The target is ureidoglycolate hydrolase from Pseudomonadota: MFTGEWQGDILYGRNDAVGGHYVLGWSTDPQSASAAHQTAPRDQVLLWHMNYHPDGGQLFFPLENKPFIVPVAMPGDDLKPDDIIALWCDGAQGLYIHPNIWHEGIFPVEDSQRFLDRQGRVHARVSCDIGAEFGVYLSCPLKL

The starting minibinder is: QSLLDEVVDLSLEYYREQMPEHPIPDLTPAKAAKLRQILKAVIIAEVPDEEWRRAAAGLAAGGGSGRLTEDQIKRMAVPSLLDTIKELSEALAQ

A model of the two together, with the target as the first chain:
Amino acid sequence: MFTGEWQGDILYGRNDAVGGHYVLGWSTDPQSASAAHQTAPRDQVLLWHMNYHPDGGQLFFPLENKPFIVPVAMPGDDLKPDDIIALWCDGAQGLYIHPNIWHEGIFPVEDSQRFLDRQGRVHARVSCDIGAEFGVYLSCPLKL
Amino acid sequence: QSLLDEVVDLSLEYYREQMPEHPIPDLTPAKAAKLRQILKAVIIAEVPDEEWRRAAAGLAAGGGSGRLTEDQIKRMAVPSLLDTIKELSEALAQ
């Protein structure tokens, strides 16, 4: 079970089977982002990381009918910022990501959302740190 | 589709046989429908197309009873599906 949870300007991801949280993104510049900002509307999430895995696909299925965003890009080791698109999902159905598709999961639009996150057997994962490689973070709108 | 519904039904029956210490909680009708919806997606994602063709061909040939065999169910309902049913049913009950 995967949980995406906003705390102020910071979006955390948590896998319930494994301890710890990691940062999925921010609603403002990371240097200014604070988990204590409780009331500001969020218009965007800044994407810093993408990954793919060749030996298994990935299913994201929301437990709540709430909208969420999944950034994706077509296969290829030469990932560029222009290759990345943000999929808006209304939460009524799930999303299956085929092997080799670049992705990052999952950006709830509301304060939190739970997902079934099911991967096949993954022996290899390739990551891209967008900030380190391109010197930027990519904005994904939280509104249509 | 009735074959996918049958696989879900038999996967839940198999879960009840294999996981008696972790019964599926009483779910509202809406939550039970959500459980089935998610299980259908998991089964589609994890069961190879060849297994689907083999199951459909067996039923179409009329050689069986018109139900999937236990071996077909075990191949389609992978062992990790039991853990998935437990996790989902508990989460939906919250």

Every structure and binding outcome here comes from computation, and none has been measured.

## Design 1: I38P+L92H

We begin with two binder substitutions. Ile38, on helix 2, rests against the target's Phe61 and Leu116, while Leu92, on helix 3, grazes its Leu63. The short version for I38P+L92H: predicted binding is worse, so the starting design remains the incumbent. The variant cannot be placed reliably on the target. Proline may disrupt the helix, but we cannot separate its effect from the histidine's.

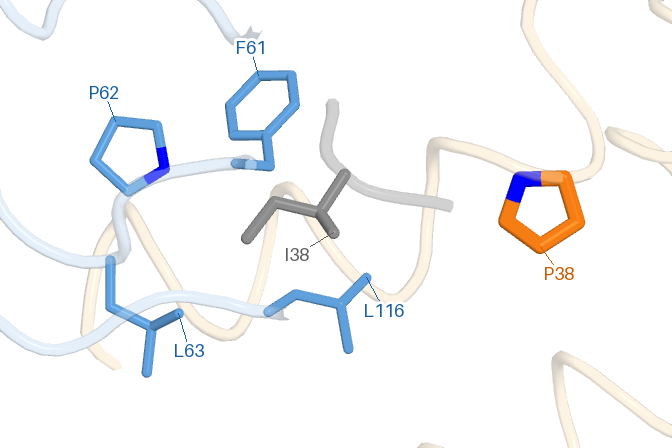
I38P laid onto the earlier pose near target Phe61, Pro62, Leu63 and Leu116, with the old side chain gray, the new one orange and target residues blue. Here and below, any dashes link polar atoms that lie close in one sampled model; some don't hold up in repeat predictions, and the text doesn't count them.

## Design 2: K34H

The binder's Lys34, on helix 2, hydrogen-bonds to target Asn65. What K34H produces is weaker predicted binding, and we set it aside. No dependable bound arrangement emerges. Histidine is shorter than lysine and usually neutral, so it may be a poor partner for Asn65 at this distance.

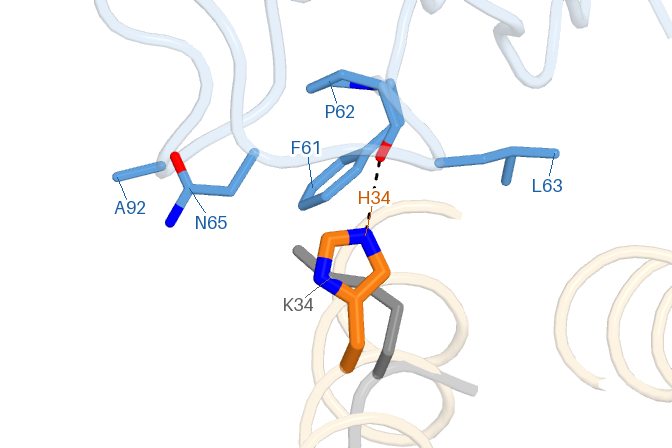
K34H beside target Phe61, Pro62, Leu63, Asn65 and Ala92.

## Design 3: W52R

Farther along binder helix 2, Trp52 has no stable contact with the target. For W52R, the direction of predicted binding is sharply upward, and this becomes the incumbent.

Arg52 hydrogen-bonds to target Tyr96 and lies against Pro99. Its neighbours engage too: binder Asp49 gains hydrogen bonds to the target's Tyr96 and Gly57 backbone, and binder Ala45 meets target Leu59. Meanwhile, binder Glu46 and Ser80 lose their links to target Arg118. Replacing a bulky ring with a flexible chain probably lets this stretch of helix settle against the target.

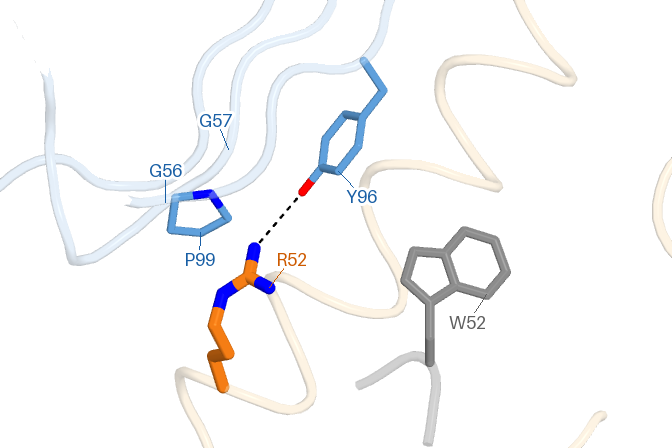
W52R, with the old binder laid onto the new pose, near target Gly56, Gly57, Tyr96 and Pro99.

## Design 4: D49P

Now take binder Asp49, with its hydrogen bonds to the target's Gly57 backbone and Tyr96. Relative to the incumbent, D49P weakens the modelled association and is dropped. Pro49 makes no lasting contact, and binder Ala45 loses target Leu59. The missing hydrogen bonds are a likely cause, perhaps compounded by proline straining the helix.

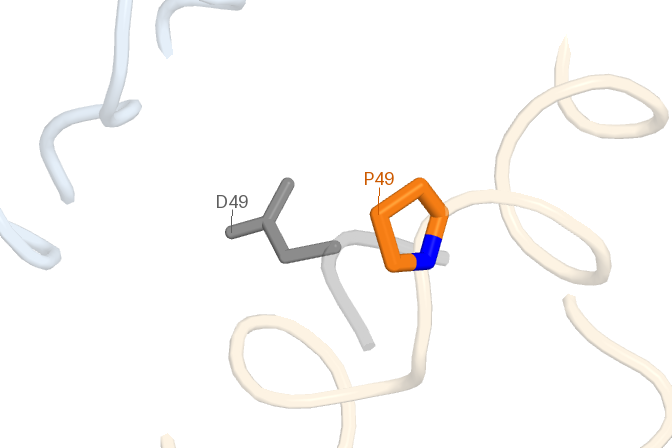
D49P, with the old binder laid onto the new pose and no target residue close enough to draw.

## Design 5: E46M

Binder Glu46 once formed a salt bridge with target Arg118, but has no regular partner in the incumbent. What E46M does to predicted binding is improve it, so we carry it forward. Methionine finds no regular partner either, and the contacts do not explain the gain.

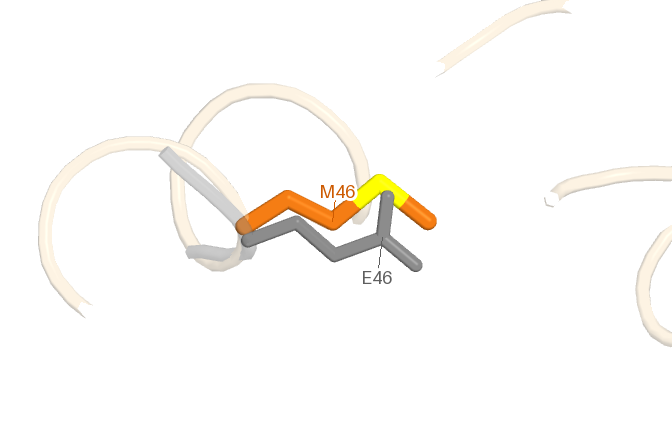
E46M, with no target residue near enough to show.

## Design 6: K31Q+P48E

On binder helix 2, Lys31 makes no sustained target contact, while Pro48 leans on target Tyr96. The short version for K31Q+P48E: binding is predicted to be better, and both substitutions join the incumbent. Gln31 stays unengaged, and Glu48 still touches Tyr96. Removing a proline may favor the helix, though neither substitution is tested alone.

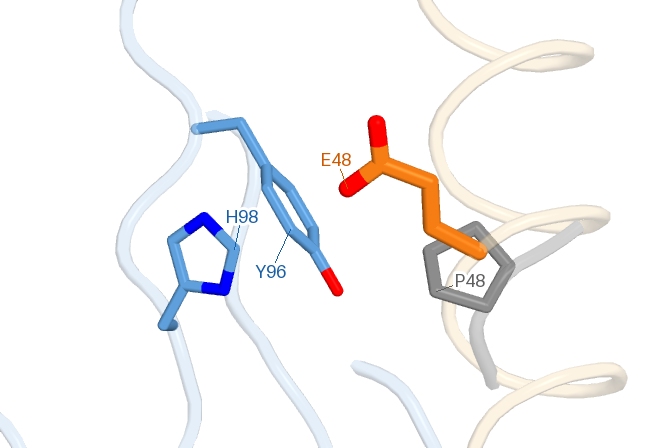
P48E beside target Tyr96 and His98.

## Design 7: L3F+E48V

The binder's Leu3, on helix 1, has no settled target contact, and its Glu48 touches target Tyr96. What L3F+E48V produces is essentially unaltered binding in the prediction, so the incumbent stays. Phe3 adds no contact, while Val48 keeps the one with Tyr96. That contact apparently does not require an acidic side chain.

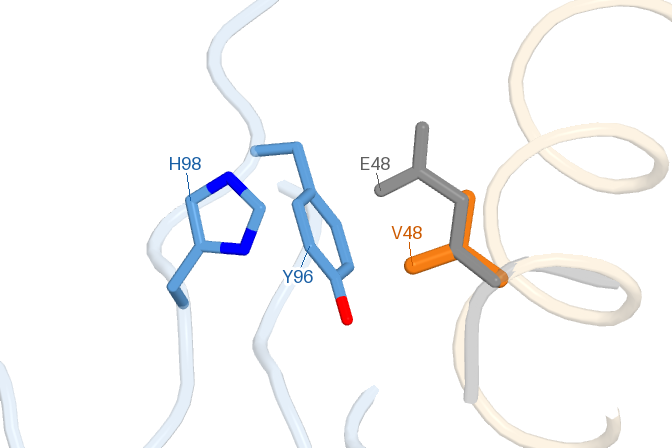
E48V beside target Tyr96 and His98.

## Design 8: A57E

Ala57, on binder helix 2, has no consistent partner on the target. For A57E, predicted binding moves in neither direction, and we keep the incumbent. Glutamate is just as unengaged, which probably explains why the added charge matters so little.

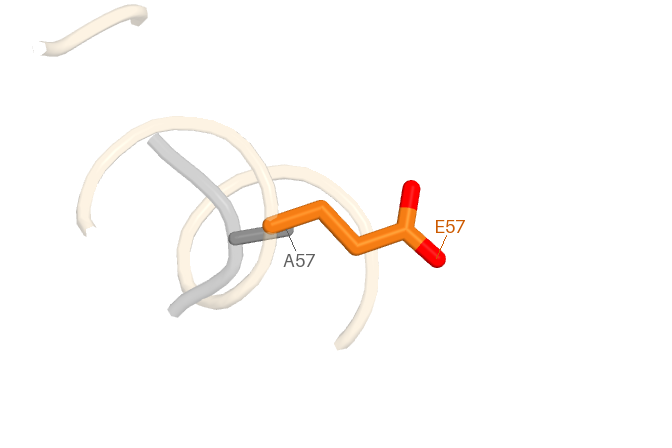
A57E, with no target residue within drawing range.

## Design 9: E87K

On binder helix 3, Glu87 lies against target Met1, hydrogen-bonds to its backbone and forms a salt bridge with target Arg118. Relative to the incumbent, E87K leaves the computed association about the same and is not adopted.

Lys87 only brushes Met1, and binder Thr84 loses target Leu116 and Arg118. However, binder Asp49 picks up a salt bridge to Arg118, binder Leu88 reaches Met1, and binder Val42 trades target Leu59 for Leu116. These rearrangements may offset the losses.

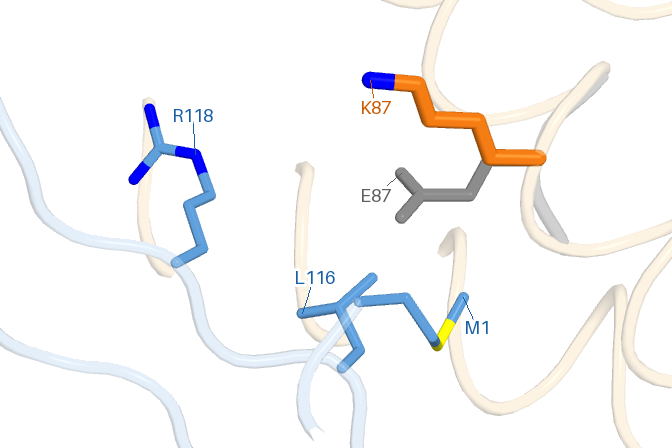
E87K near target Met1, Leu116 and Arg118.

## Design 10: I38D

Binder Ile38 now nestles among the target's Phe61, Leu63 and Leu116. What I38D does to predicted binding is reduce it greatly, and the incumbent stands. The binder no longer has a trustworthy placement. The likely reason is that burying a charge among hydrophobic side chains strips away its water without supplying a polar partner.

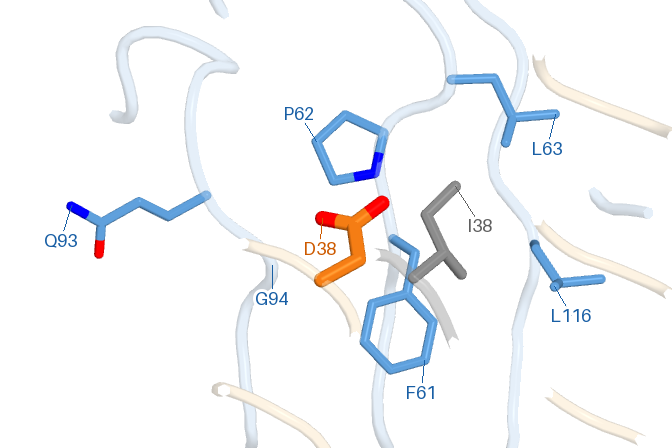
I38D among target residues including Phe61, Leu63 and Leu116.

## Design 11: Q37E+R52E

Binder Gln37 touches the target's Phe61 and hydrogen-bonds to its Ala92 backbone. Binder Arg52 now hydrogen-bonds to target Tyr96 and His98 while resting on Pro99. The short version for Q37E+R52E: worse expected binding, so neither is kept.

Glu37 retains Phe61 but loses its hydrogen bond, and Glu52 only skims the arginine's former partners. Binder Glu48 and Asp49 also lose Tyr96, although binder Arg53 gains contact with target Arg121. Both substitutions remove side-chain hydrogen-bond donors, so either could be responsible.

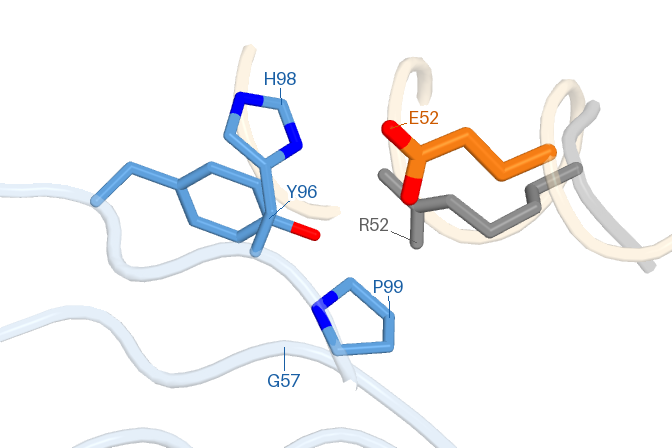
R52E near target Gly57, Tyr96, His98 and Pro99.

## Design 12: I44R+A77V

Neither Ile44 on binder helix 2 nor Ala77 on helix 3 steadily engages the target. What I44R+A77V produces is much the same predicted binding, leaving the incumbent in place. Neither new side chain engages. Elsewhere, binder Met46 meets target Arg118, while binder Val42 and Thr84 lose their contacts, shifts that seem to be minor or to cancel.

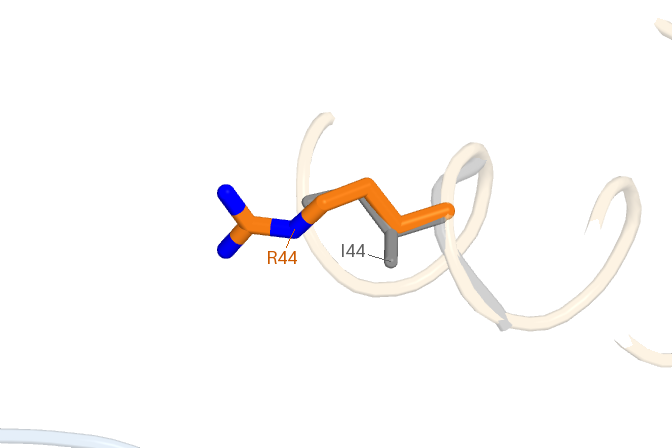
I44R, with no target residue close enough to appear.

## Design 13: R53Q

Binder Arg53 sits near target Arg121, placing two positive charges together. For R53Q, predicted binding shows no clear movement, and the incumbent is retained. Gln53 lies against Arg121 and hydrogen-bonds to it. You might expect that to help, and the contacts do not tell us why it makes so little difference.

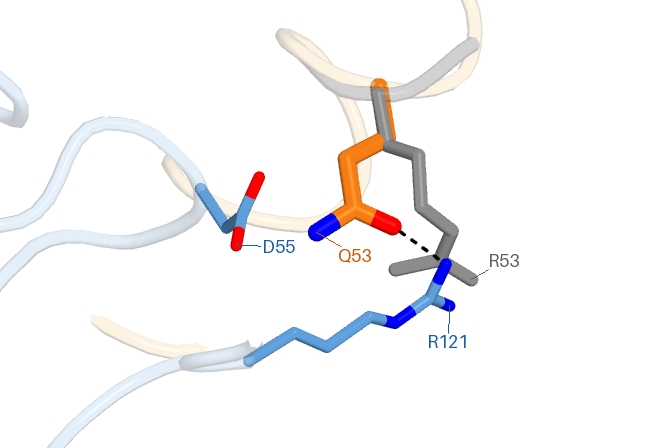
R53Q beside target Asp55 and Arg121.

## Design 14: L88Y+A91E

On binder helix 3, Leu88 contacts target Leu116, and the backbone of Ala91 hydrogen-bonds to target Arg114. Relative to the incumbent, L88Y+A91E weakens the predicted association, so we discard it.

Tyr88 keeps Leu116, reaches target Met1 and Leu63, and hydrogen-bonds to the Met1 backbone. Glu91 touches Met1 and adds a salt bridge to Arg114, but approaches the target's negative Asp16. On helix 2, contacts reshuffle: binder Ile38 loses Leu116, and binder Val42 and Ala45 lose target Leu59. Disturbed packing or charge repulsion may outweigh the additions, though we cannot single out either substitution.

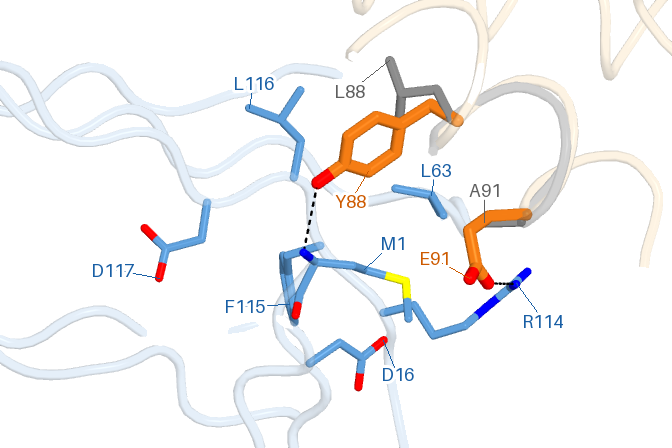
L88Y+A91E near target residues including Met1, Asp16, Leu63, Arg114 and Leu116.

## Design 15: E48K

We return to binder Glu48, lying against target Tyr96, and reverse its charge. What E48K does to modelled binding is essentially nothing, so glutamate stays. Lysine touches Tyr96 just as glutamate and valine do, suggesting that charge is unimportant here.

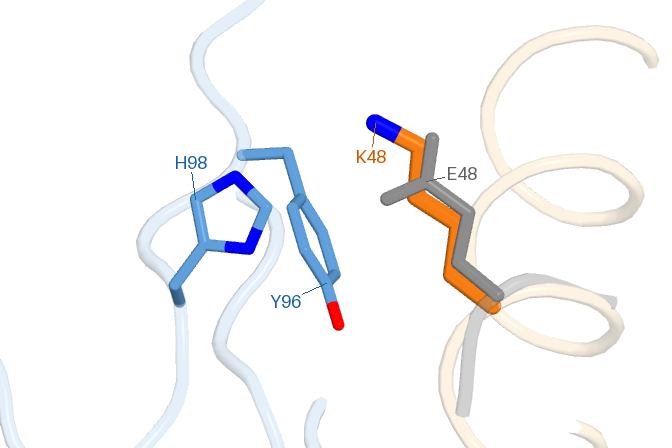
E48K beside target Tyr96 and His98.

## Design 16: K34M

Here methionine replaces binder Lys34, the hydrogen-bond partner of target Asn65. The short version for K34M: far worse predicted binding, and lysine stays. Met34 loses that bond and makes only glancing contact with target Phe61, Pro62 and Leu63, while binder Thr84 loses target Leu116. Together with the histidine result, this suggests that the position needs both lysine's reach and its charged, hydrogen-donating tip.

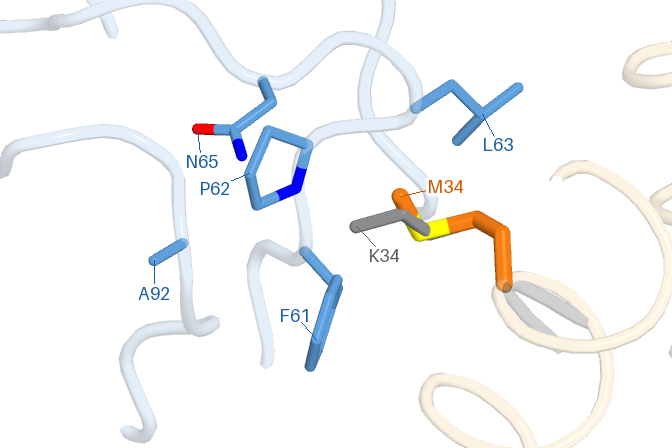
K34M beside target Phe61, Pro62, Leu63, Asn65 and Ala92.

## Design 17: D49V

Binder Asp49 still bridges the target's Gly57 backbone and Tyr96. What D49V produces is weaker computed binding, and it is not kept. Valine scarcely reaches Tyr96, binder Val42 and Ala45 lose target Leu59, and binder Glu48 loses Tyr96. Aspartate's hydrogen bonds may therefore help seat the neighbouring turns of helix.

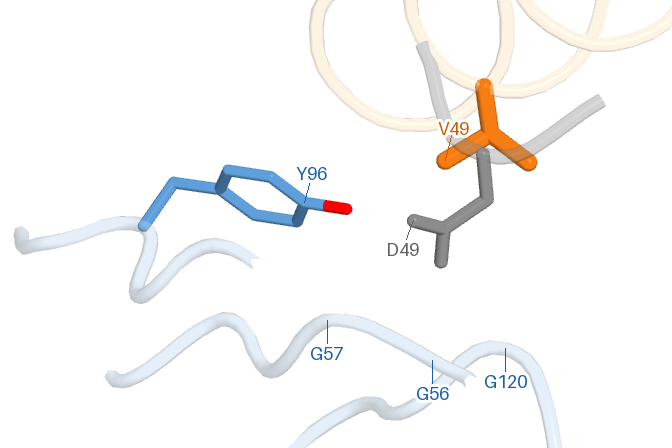
D49V near target Gly56, Gly57, Tyr96 and Gly120.

## Design 18: D49I

Isoleucine now replaces that same binder aspartate, the partner of target Gly57 and Tyr96. For D49I, predicted binding heads steeply downward, and the incumbent holds. Ile49 merely grazes target Tyr96 and Gly120. Binder Ala45 loses target Leu59, and binder Arg52 loses its bond to Tyr96. Like proline and valine, isoleucine lacks aspartate's hydrogen-bonding group, and its extra bulk may add to the cost.

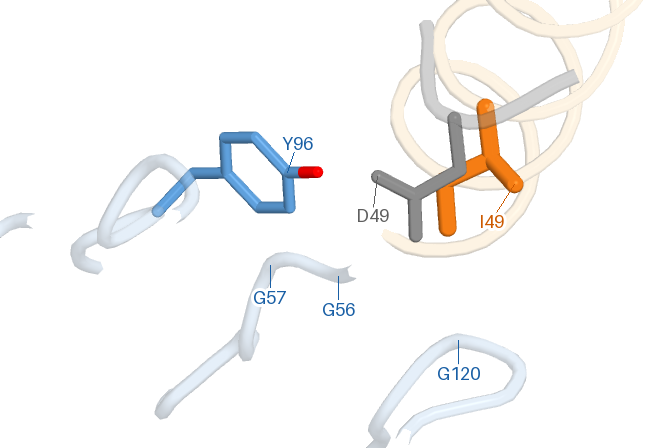
D49I near target Gly56, Gly57, Tyr96 and Gly120.

## Design 19: R52L

Binder Arg52 hydrogen-bonds to the target's Tyr96 and His98 and lies along its Pro99. Relative to the incumbent, R52L does not appreciably alter the predicted association, so arginine stays. Leu52 fits against His98 and Pro99 without those bonds, and binder Asp49 gains contact with target Gly56. The earlier benefit of replacing tryptophan may thus owe more to fit than to positive charge.

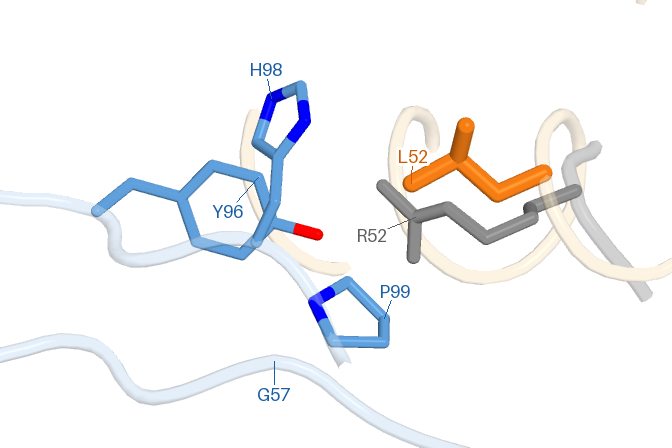
R52L near target Gly57, Tyr96, His98 and Pro99.

## What the predictions favor

The best design overall is design 6, which carries K31Q+E46M+P48E+W52R and is predicted to bind far better than the start, with a confidently modelled interface.

Its sequence is: QSLLDEVVDLSLEYYREQMPEHPIPDLTPAQAAKLRQILKAVIIAMVEDEERRRAAAGLAAGGGSGRLTEDQIKRMAVPSLLDTIKELSEALAQ

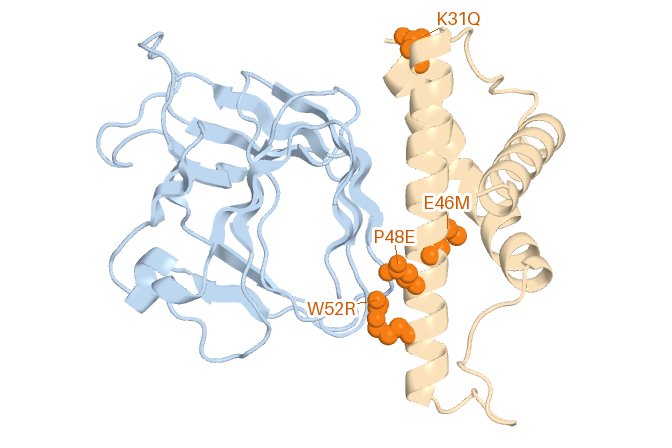
The whole final complex, with the target pale blue, the binder pale orange and side chains that differ from the start as orange spheres.

So what does this target want? The predictions favor a helix that lays nonpolar side chains, the binder's Ile38, Ala41, Val42 and Ala45, across the target's Leu59, Phe61, Leu63 and Leu116. Polar anchors flank that patch: binder Lys34 reaches target Asn65, and binder Asp49 bonds to the target's Gly57 backbone and Tyr96. At binder position 52, arginine or leucine suits the surface around target His98 and Pro99.

The predictions also favor binder Met46, for reasons the contacts leave open, and Gln31 together with Glu48, although position 48 accepts either charge. Helix 3 supports the interface through Thr84, Glu87, Leu88, Ala91 and Leu92, with the Glu87 salt bridge apparently dispensable.

In the binder, the predictions argue against aspartate at 38, histidine or methionine at 34, nonpolar replacements at 49 and tryptophan at 52. They also disfavor I38P+L92H, Q37E+R52E and L88Y+A91E, each judged only as a pair. Preserving the hydrophobic patch and its polar anchors appears to matter more than adding contacts around them.